# Designing an antibody Fv against a YlxR domain-containing protein

The target is the YlxR domain-containing protein from Pseudoramibacter alactolyticus.

Target sequence: MMKKIPMRTCIACKEKQPKKDLIRIVYNETEGLTYDLTGKKNGRGAYICRNLQCLDKLKKETLQSALKQSISNEAFDQLIVALRKEIQPM

Starting Fv, with VH and VL each numbered sequentially: VH: QVQLQESGPGLVKPSETLSLTCTVSGGSLDNLFFTWIRQPPGKGLEWIGYIFSTEITSYNPSLKSRVTISVDTSKSQFSLKLSSVTAADTAVYYCATTSSGAFGPKKRKEVWGHGTTVTVSS VL: DIQMTQSPSSVSASVGDRVTITCRASQGIVDDLAWYQQKPGKAPKLLIYAADTLQSGVPSRFSGSGSGTDFTLTISSLQPEDFATYYCQQRLDSPHTFGQGTKVEIK

Structure prediction before any mutation:
Amino acid sequence: MMKKIPMRTCIACKEKQPKKDLIRIVYNETEGLTYDLTGKKNGRGAYICRNLQCLDKLKKETLQSALKQSISNEAFDQLIVALRKEIQPM
Amino acid sequence: QVQLQESGPGLVKPSETLSLTCTVSGGSLDNLFFTWIRQPPGKGLEWIGYIFSTEITSYNPSLKSRVTISVDTSKSQFSLKLSSVTAADTAVYYCATTSSGAFGPKKRKEVWGHGTTVTVSS
Amino acid sequence: DIQMTQSPSSVSASVGDRVTITCRASQGIVDDLAWYQQKPGKAPKLLIYAADTLQSGVPSRFSGSGSGTDFTLTISSLQPEDFATYYCQQRLDSPHTFGQGTKVEIK
């Protein structure tokens, strides 16, 4: 008996992927703009492929639309650096 | 407590490159935006740009073709190079560091240098 | 670029006066607005960030308000050390533009 694999759309490449191959990005009042490896953080989520090609294509405006939240330059740049480190472990 | 000090030549000839260094002391350099701002004599403040994480830069479009901001972590310094200067580039130049959280509490820590005057003149 | 327009350009006031300075953005910046104080020969000093959040060590007579495009800095009772030039700055998008400044001077 096969379990259904949860699928989500990457906001950068617009392709559906297994949720396990994606990183969730979230905004909430407590943590601000952050990524969520647990799936349990509060807030509207957006998903991006766990690869540098999609990360390099991601634009601030795309993420703002997906989260329905205004995002500053600085918050976006901090998120991008954090996601690069998550994708490219030392 | 992080402290900043600008250094570099006070006089630069037209068409040459203005080069300034900001020395950072007294604290962690982690997760800081390294920013340059300038103020022409008797005028307002102009944001030049920043560098974050040694590689992500954001520059004022009015200066973008002439400006480079870089970091030397081994010397705890960041720098400004502005090429092809004219009299319009005469200003007090400030370095600053800011933190604003993509992560953690929404607290801003901001530190400014004392400013250094650069005059562009023959 | 997001243009920041301050009003008035200068204000002449007495110690104890309430002073109000406004800043208007050419497009919405939510609350990504900072206020700075600058005295002659000195670097700017951050007073308020996120439109209404007082920076540590700044006296409570300073307050900020606003959201979107219209923002206000208020000094509830002007003190001798408050005679300076004040700047707003938006930090939503590059370039992080400043207003042209408001000089507060003694009457």
């Amino acid at each position: 008996m096969m379990k259904k694999i949860p699928m989500r759309t990457c906001i950068a490449c617009k392709e559906k992927q297994p949720k396990k191959d994606l990183i969730r990005i979230v905004y909430n009042e407590t943590e601000g703009l952050t990524y969520d490896l647990t799936g349990k953080k509060n807030g509207r989520g957006a998903y991006i492929c766990r690869n540098l090609q999609c990360l390099d294509k991601l634009k601030k405006e795309t993420l703002q639309s997906a989260l329905k939240q205004s995002i500053s330059n600085e918050a976006f740049d901090q998120l991008i650096v954090a996601l690069r480190k998550e994708i490219q472990p030392m | 407590q992080v402290q900043l000090q600008e250094s570099g030549p006070g006089l630069v000839k037209p068409s040459e490159t203005l080069s300034l260094t900001c020395t950072v002391s007294g604290g962690s350099l982690d997760n800081l935006f390294f920013t340059w701002i300038r103020q022409p004599p008797g005028k307002g403040l102009e944001w030049i740009g920043y560098i974050f994480s040694t590689e992500i830069t954001s520059y004022n479009p009015s200066l973008k073709s002439r400006v480079t901001i870089s970091v030397d972590t081994s010397k705890s310094q960041f720098s400004l190079k502005l090429s092809s200067v004219t009299a319009a580039d005469t200003a007090v130049y400030y370095c600053a560091t800011t933190s604003s959280g993509a992560f953690g509490p929404k607290k801003r820590k901001e530190v400014w240098g004392h400013g250094t005057t650069v005059t562009v003149s023959s | 670029d997001i243009q920041m327009t301050q009003s008035p350009s200068s204000v002449s006031a007495s110690v104890g006066d309430r002073v109000t300075i406004t800043c208007r953005a050419s497009q919405g910046i939510v609350d990504d607005l900072a206020w700075y104080q600058q005295k002659p020969g000195k670097a700017p000093k951050l007073l308020i960030y996120a439109a209404d959040t007082l920076q540590s060590g700044v006296p409570s007579r300073f307050s900020g308000s606003g959201s979107g495009t219209d923002f206000t800095l208020t000094i509830s009772s002007l003190q001798p050390e408050d005679f300076a030039t004040y700047y707003c700055q938006q930090r939503l998008d590059s370039p992080h533009t400043f207003g042209q400044g408001t000089k507060v001077e003694i009457k």

All structures and effects on binding described here are computed predictions, not measurements.

## 1. VH S53I

VH Ser53, in CDR-H2, rests against target Val81. True or false: S53I would cost the binder some of its binding?

Prediction: True, binding is expected to weaken. Isoleucine still meets Val81, but VH Glu55 loses its salt bridge to target Arg84, and VH Phe103 leaves target Tyr35. The branched side chain may nudge the binder out of register. Serine stays.

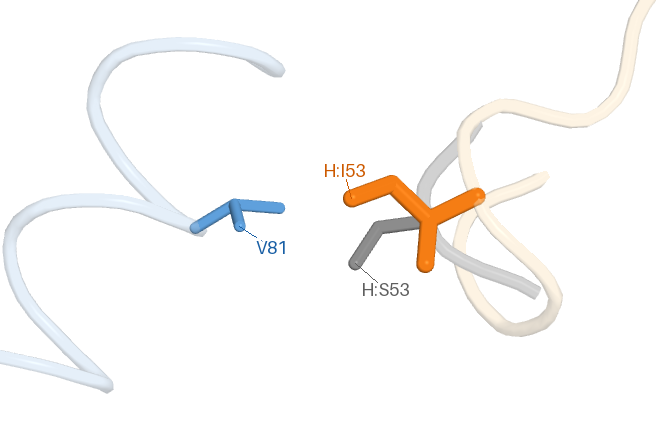
VH S53I beside target Val81, with the old side chain gray, the new one orange and target residues blue. Each close-up shows one of several predicted models, with close polar atoms joined by dashes; the text goes by what most predictions agree on, which may be fewer bonds.

## 2. VH F103G

In CDR-H3, VH Phe103 lies against target Thr34, Tyr35, Leu79 and Ala82. What is the expected affinity change for F103G?

Prediction: A large decrease, and the variant cannot be placed reliably on the target. Glycine removes the ring and loosens the backbone, probably taking away an anchor that this design relies on. The change is dropped.

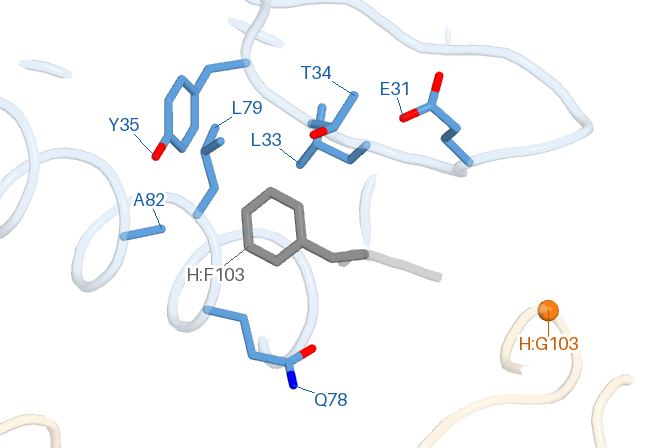
VH F103G laid onto the earlier pose, near target Thr34, Tyr35, Leu79 and Ala82.

## 3. VH F52K

VH Phe52, in CDR-H2, covers Asp77, Gln78 and Val81 on a target helix. How would you characterise the binding outcome of F52K?

Prediction: Severely impaired binding, with no dependable model of the complex. Lysine could in principle pair with Asp77, but a thin, charged chain is probably a poor substitute for a broad ring lying across the helix. Phenylalanine stays.

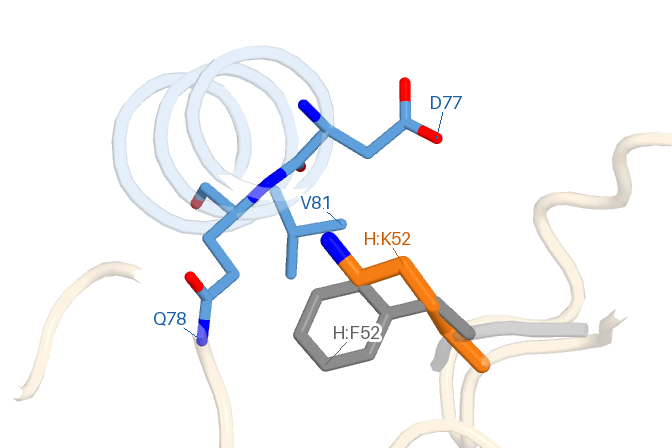
VH F52K laid onto the earlier pose, with target Asp77, Gln78 and Val81.

## 4. VH F103L

Return to VH Phe103 and its target patch of Thr34, Tyr35, Leu79 and Ala82. How would you rate F103L, which swaps an aromatic side chain for an aliphatic one?

Prediction: Very harmful, most likely. No trustworthy pose emerges, so new contacts cannot be read. In this design, hydrophobicity alone seems insufficient, and the ring's size or flatness may matter. The starting Fv remains the best design so far.

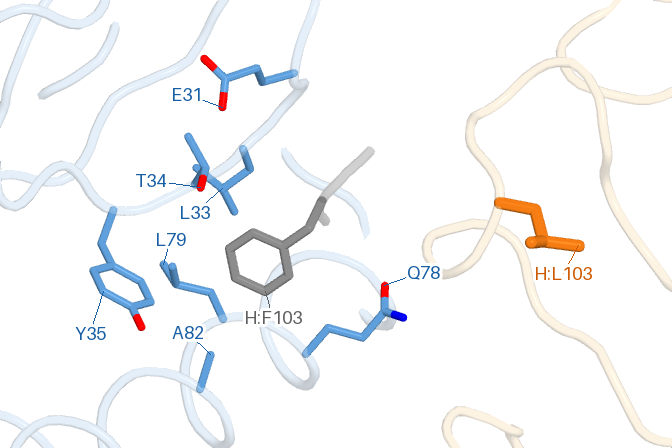
VH F103L laid onto the earlier pose, near target Thr34, Tyr35, Leu79 and Ala82.

## 5. VL H96Q

VL His96, in CDR-L3, sits against target Glu74. True or false: H96Q would cost the binder some of its binding?

Prediction: False; it gains modelled binding. Glutamine hydrogen-bonds to Glu74, and VL Arg91 forms a salt bridge with the same residue, although VL Leu92 loses a backbone hydrogen bond to target Lys60. Better polar partners for the carboxylate probably outweigh that loss. H96Q is carried forward.

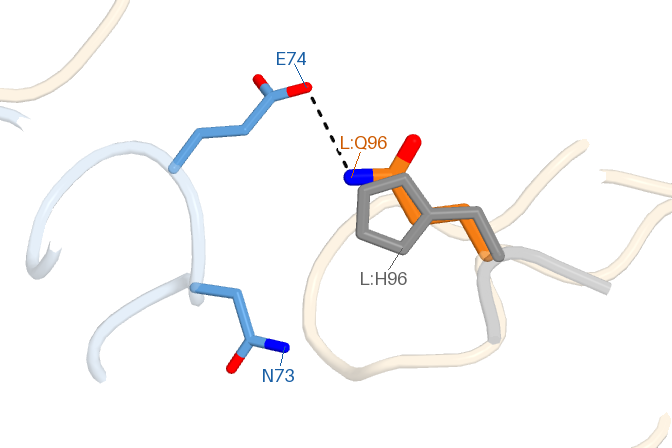
VL H96Q with target Asn73 and Glu74.

## 6. VH A102L

VH Ala102, in CDR-H3, touches target Ala75 and makes a backbone hydrogen bond to target Gln78. What affinity change do you expect from A102L?

Prediction: None to speak of. Leucine leans on Gln78 in place of those contacts, apparently an even trade. Alanine is kept.

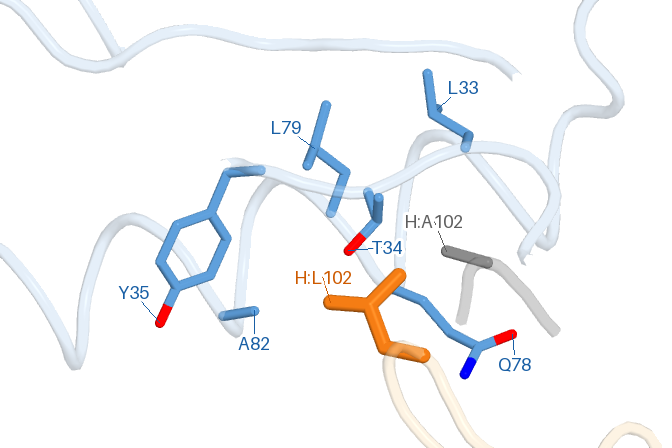
VH A102L, with the old binder laid onto the new pose, near target Leu33, Gln78 and Leu79.

## 7. VH S58R

VH Ser58, in CDR-H2, only grazes target Asn73. How would you characterise binding after S58R?

Prediction: Improved binding. Arginine lies along target Asn73 and Asp77 and forms a salt bridge with the latter. Its length and charge probably let it use an acidic site beyond serine's reach. Meanwhile, VH Phe103 loses contact with target Leu79. The best design so far now carries VL H96Q/VH S58R.

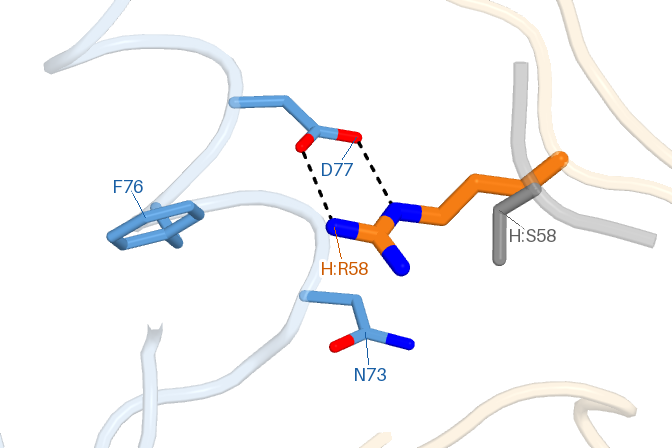
VH S58R with target Asn73, Phe76 and Asp77.

## 8. VH F103G

In the best design so far, VH Phe103 has no lasting contact with the target. How would you rate F103G in this setting?

Prediction: Neutral, most likely. Glycine just brushes target Thr30, and the change is not kept. The same substitution is predicted to be very damaging in the starting Fv, which suggests that the new polar contacts have reduced the dependence on this ring. A residue's importance can shift as the design changes around it.

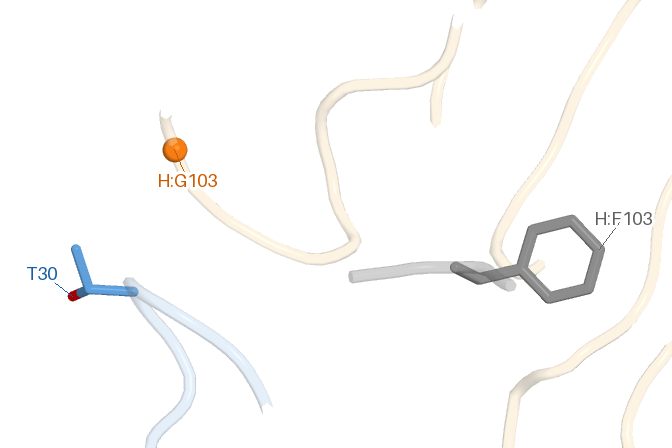
VH F103G, with the old binder laid onto the new pose, near target Thr30.

## 9. VH G101R

VH Gly101, also in CDR-H3, makes no consistent contact with the target. True or false: G101R would cost some binding?

Prediction: False; computed binding is retained. Arginine only skims target Gln78, while VH Ser100 gains a backbone hydrogen bond to that residue. The added charge appears to find no partner, and the extra bond brings no evident benefit. Glycine stays.

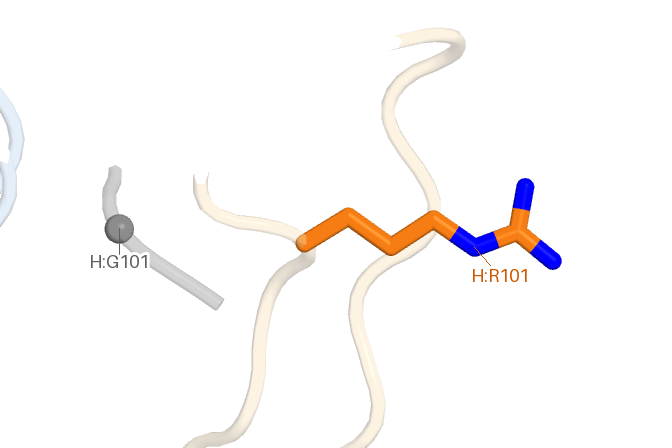
VH G101R, with the old binder laid onto the new pose.

## 10. VH T54G

VH Thr54 lies in CDR-H2 without steadily engaging the target. What is the expected affinity change for T54G?

Prediction: Essentially none. Glycine makes no regular contact either, so this side chain probably contributes little, even though its neighbours meet the target. Threonine is retained.

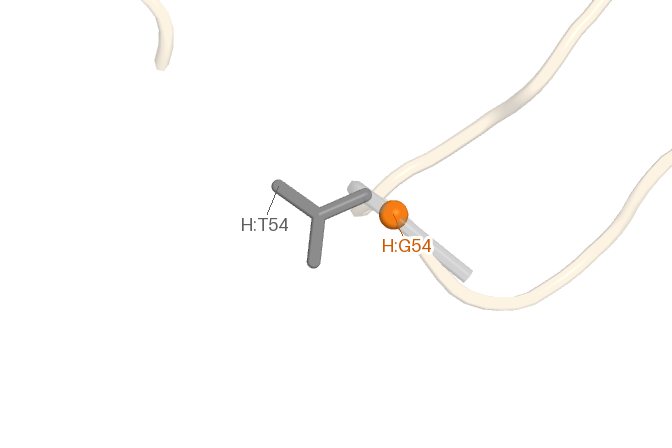
VH T54G, with no target residue close enough to draw.

## 11. VH Y50W

VH Tyr50, in CDR-H2, presses against target Glu74 and hydrogen-bonds to target Asp77. How would you characterise the outcome of Y50W?

Prediction: Greatly impaired binding, and the binder's placement becomes uncertain. Tryptophan is aromatic too, but it lacks the hydroxyl and is bulkier. It may both forfeit the bond to Asp77 and crowd the helix. Tyrosine stays.

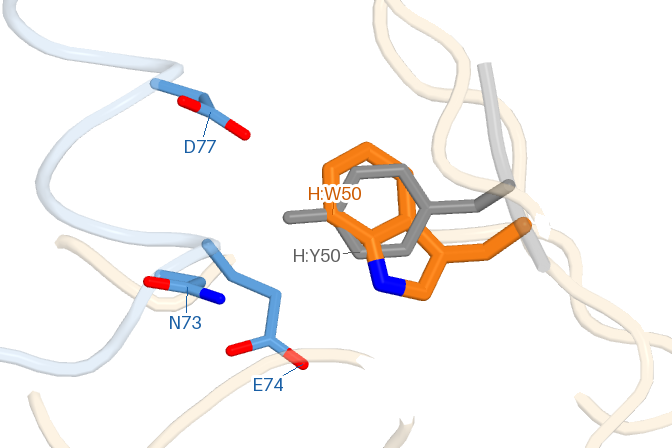
VH Y50W with target Asn73, Glu74 and Asp77.

## 12. VL D32E

VL Asp32, in CDR-L1, makes glancing contact with Ser72 in a target loop. How would you rate D32E as a change to binding?

Prediction: Neutral, most likely. With one more methylene, glutamate settles against Ser72. The charge is the same, and a little extra packing here seems to count for little. The change is set aside.

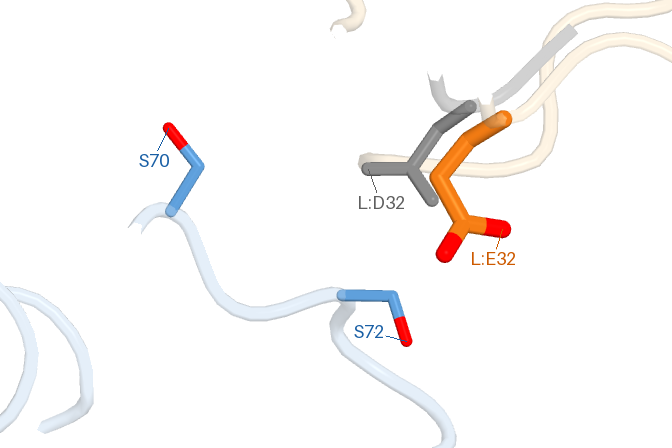
VL D32E with target Ser70 and Ser72.

## 13. VL L92H

VL Leu92, in CDR-L3, rests on target Ser72, and its backbone hydrogen-bonds to that of target Asn73. True or false: L92H would cost some binding?

Prediction: False; binding is expected to hold. Histidine keeps the backbone bond, spreads over target Ser70, Ile71 and Ser72, and hydrogen-bonds to Ser70. VL Arg91 also gains packing against target Glu74. The contacts do not explain why these additions bring no gain. Leucine stays.

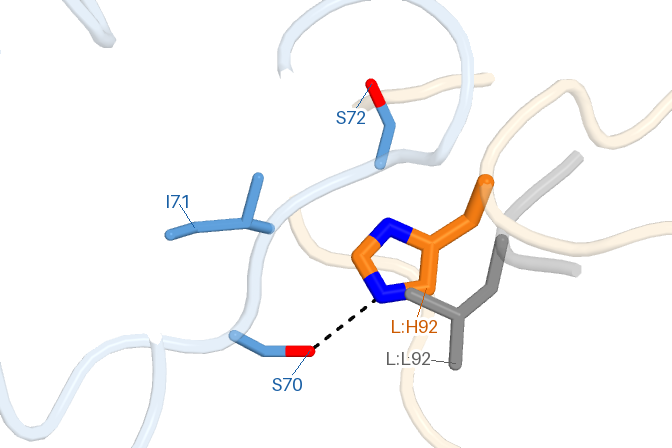
VL L92H with target Ser70, Ile71 and Ser72.

## 14. VH F33K

VH Phe33, in CDR-H1, lies across target Glu74 and Gln78. What affinity change do you expect from F33K?

Prediction: A large decrease. Lysine still touches Glu74 and forms a salt bridge with it, but the Gln78 contact disappears, as does the bridge from VL Arg91 to Glu74. The variant seems merely to exchange one ion pair for another while giving up the ring's packing. It is dropped.

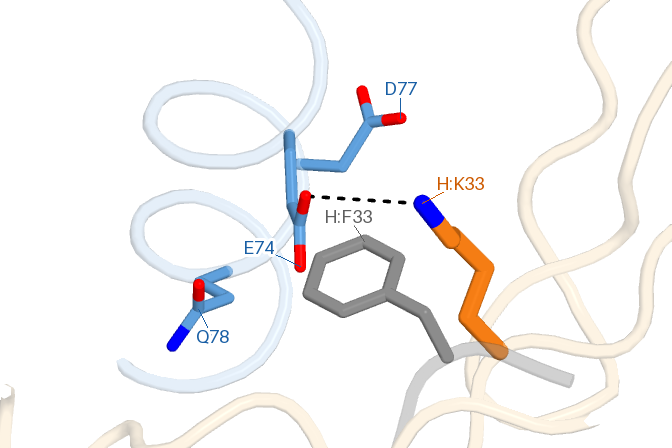
VH F33K with target Glu74, Asp77 and Gln78.

## 15. VH T98N

VH Thr98, at the base of CDR-H3, only just reaches target Glu74. How would you characterise binding after T98N?

Prediction: Unchanged binding. Asparagine's contact is equally faint, suggesting that its amide is poorly placed to engage the carboxylate. Threonine is kept.

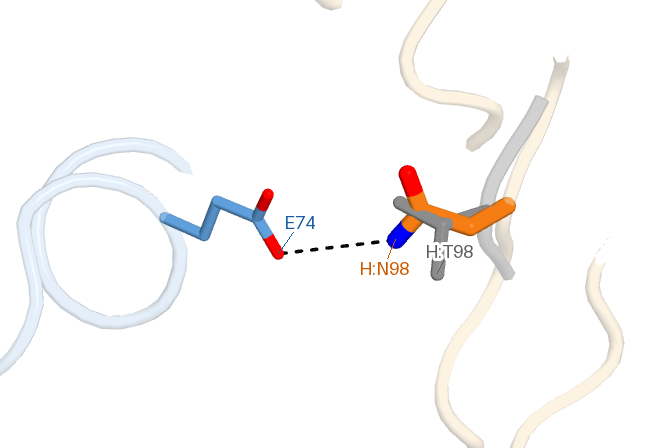
VH T98N with target Glu74.

## 16. VH G101P

Consider again VH Gly101, which has no stable hold on the target. How would you rate G101P, which restricts the backbone?

Prediction: Neutral, most likely. Proline grazes target Gln78 and is not adopted. Since both arginine and proline are tolerated, this position probably demands neither a particular side chain nor glycine's flexibility.

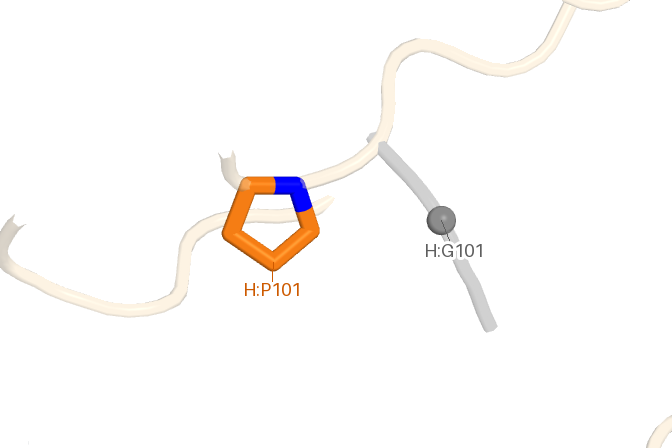
VH G101P, with the old binder laid onto the new pose.

## What this target wants from a binder

The best design overall carries VL H96Q/VH S58R and is predicted to bind far better than the starting Fv, with a confidently modelled interface.

Final sequence: VH: QVQLQESGPGLVKPSETLSLTCTVSGGSLDNLFFTWIRQPPGKGLEWIGYIFSTEITRYNPSLKSRVTISVDTSKSQFSLKLSSVTAADTAVYYCATTSSGAFGPKKRKEVWGHGTTVTVSS VL: DIQMTQSPSSVSASVGDRVTITCRASQGIVDDLAWYQQKPGKAPKLLIYAADTLQSGVPSRFSGSGSGTDFTLTISSLQPEDFATYYCQQRLDSPQTFGQGTKVEIK

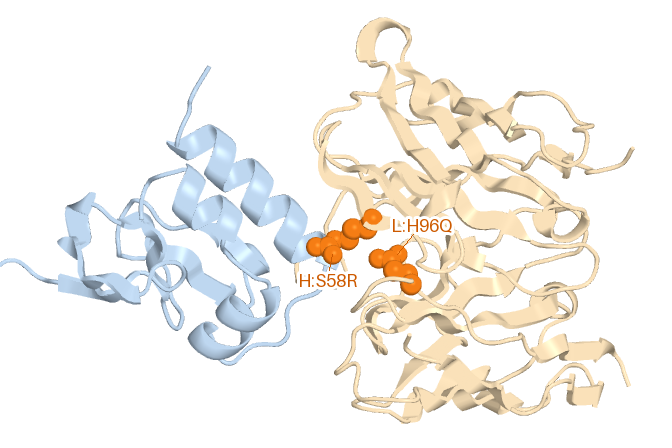
The final complex, with the target pale blue, the binder pale orange and the side chains changed by VL H96Q/VH S58R as orange spheres.

The predictions favor a binder that grips the target helix from Asn73 to Arg84 and supplies partners for its acidic residues. Target Glu74 takes a hydrogen bond from the amide of VL Gln96 and a salt bridge from VL Arg91. Target Asp77 pairs with VH Tyr50 and the long, positive side chain of VH Arg58.

Around these pairs, they favor aromatic rings at VH Phe33 and Phe52, with hydrophobic VH Ile56 against target Ile80 and Val81 and a small residue at VH Ser53. Further contacts, not tested directly, complete the site: VH Glu55 and VL Asp93 pair with target Arg84 and Lys60 respectively, while VL Asp93, Ser94 and the Leu92 backbone hold target Asn73.

They argue against replacing VH Phe33 or Phe52 with lysine, despite the nearby acids, and against enlarging VH Tyr50 to tryptophan or VH Ser53 to isoleucine. VH Phe103 appears dispensable only in the improved design, and extra contact with the target's Ser70 to Ser72 loop brings no predicted gain. The favored approach is to keep the rings on the helix and reach target Glu74 and Asp77 from the positions around them.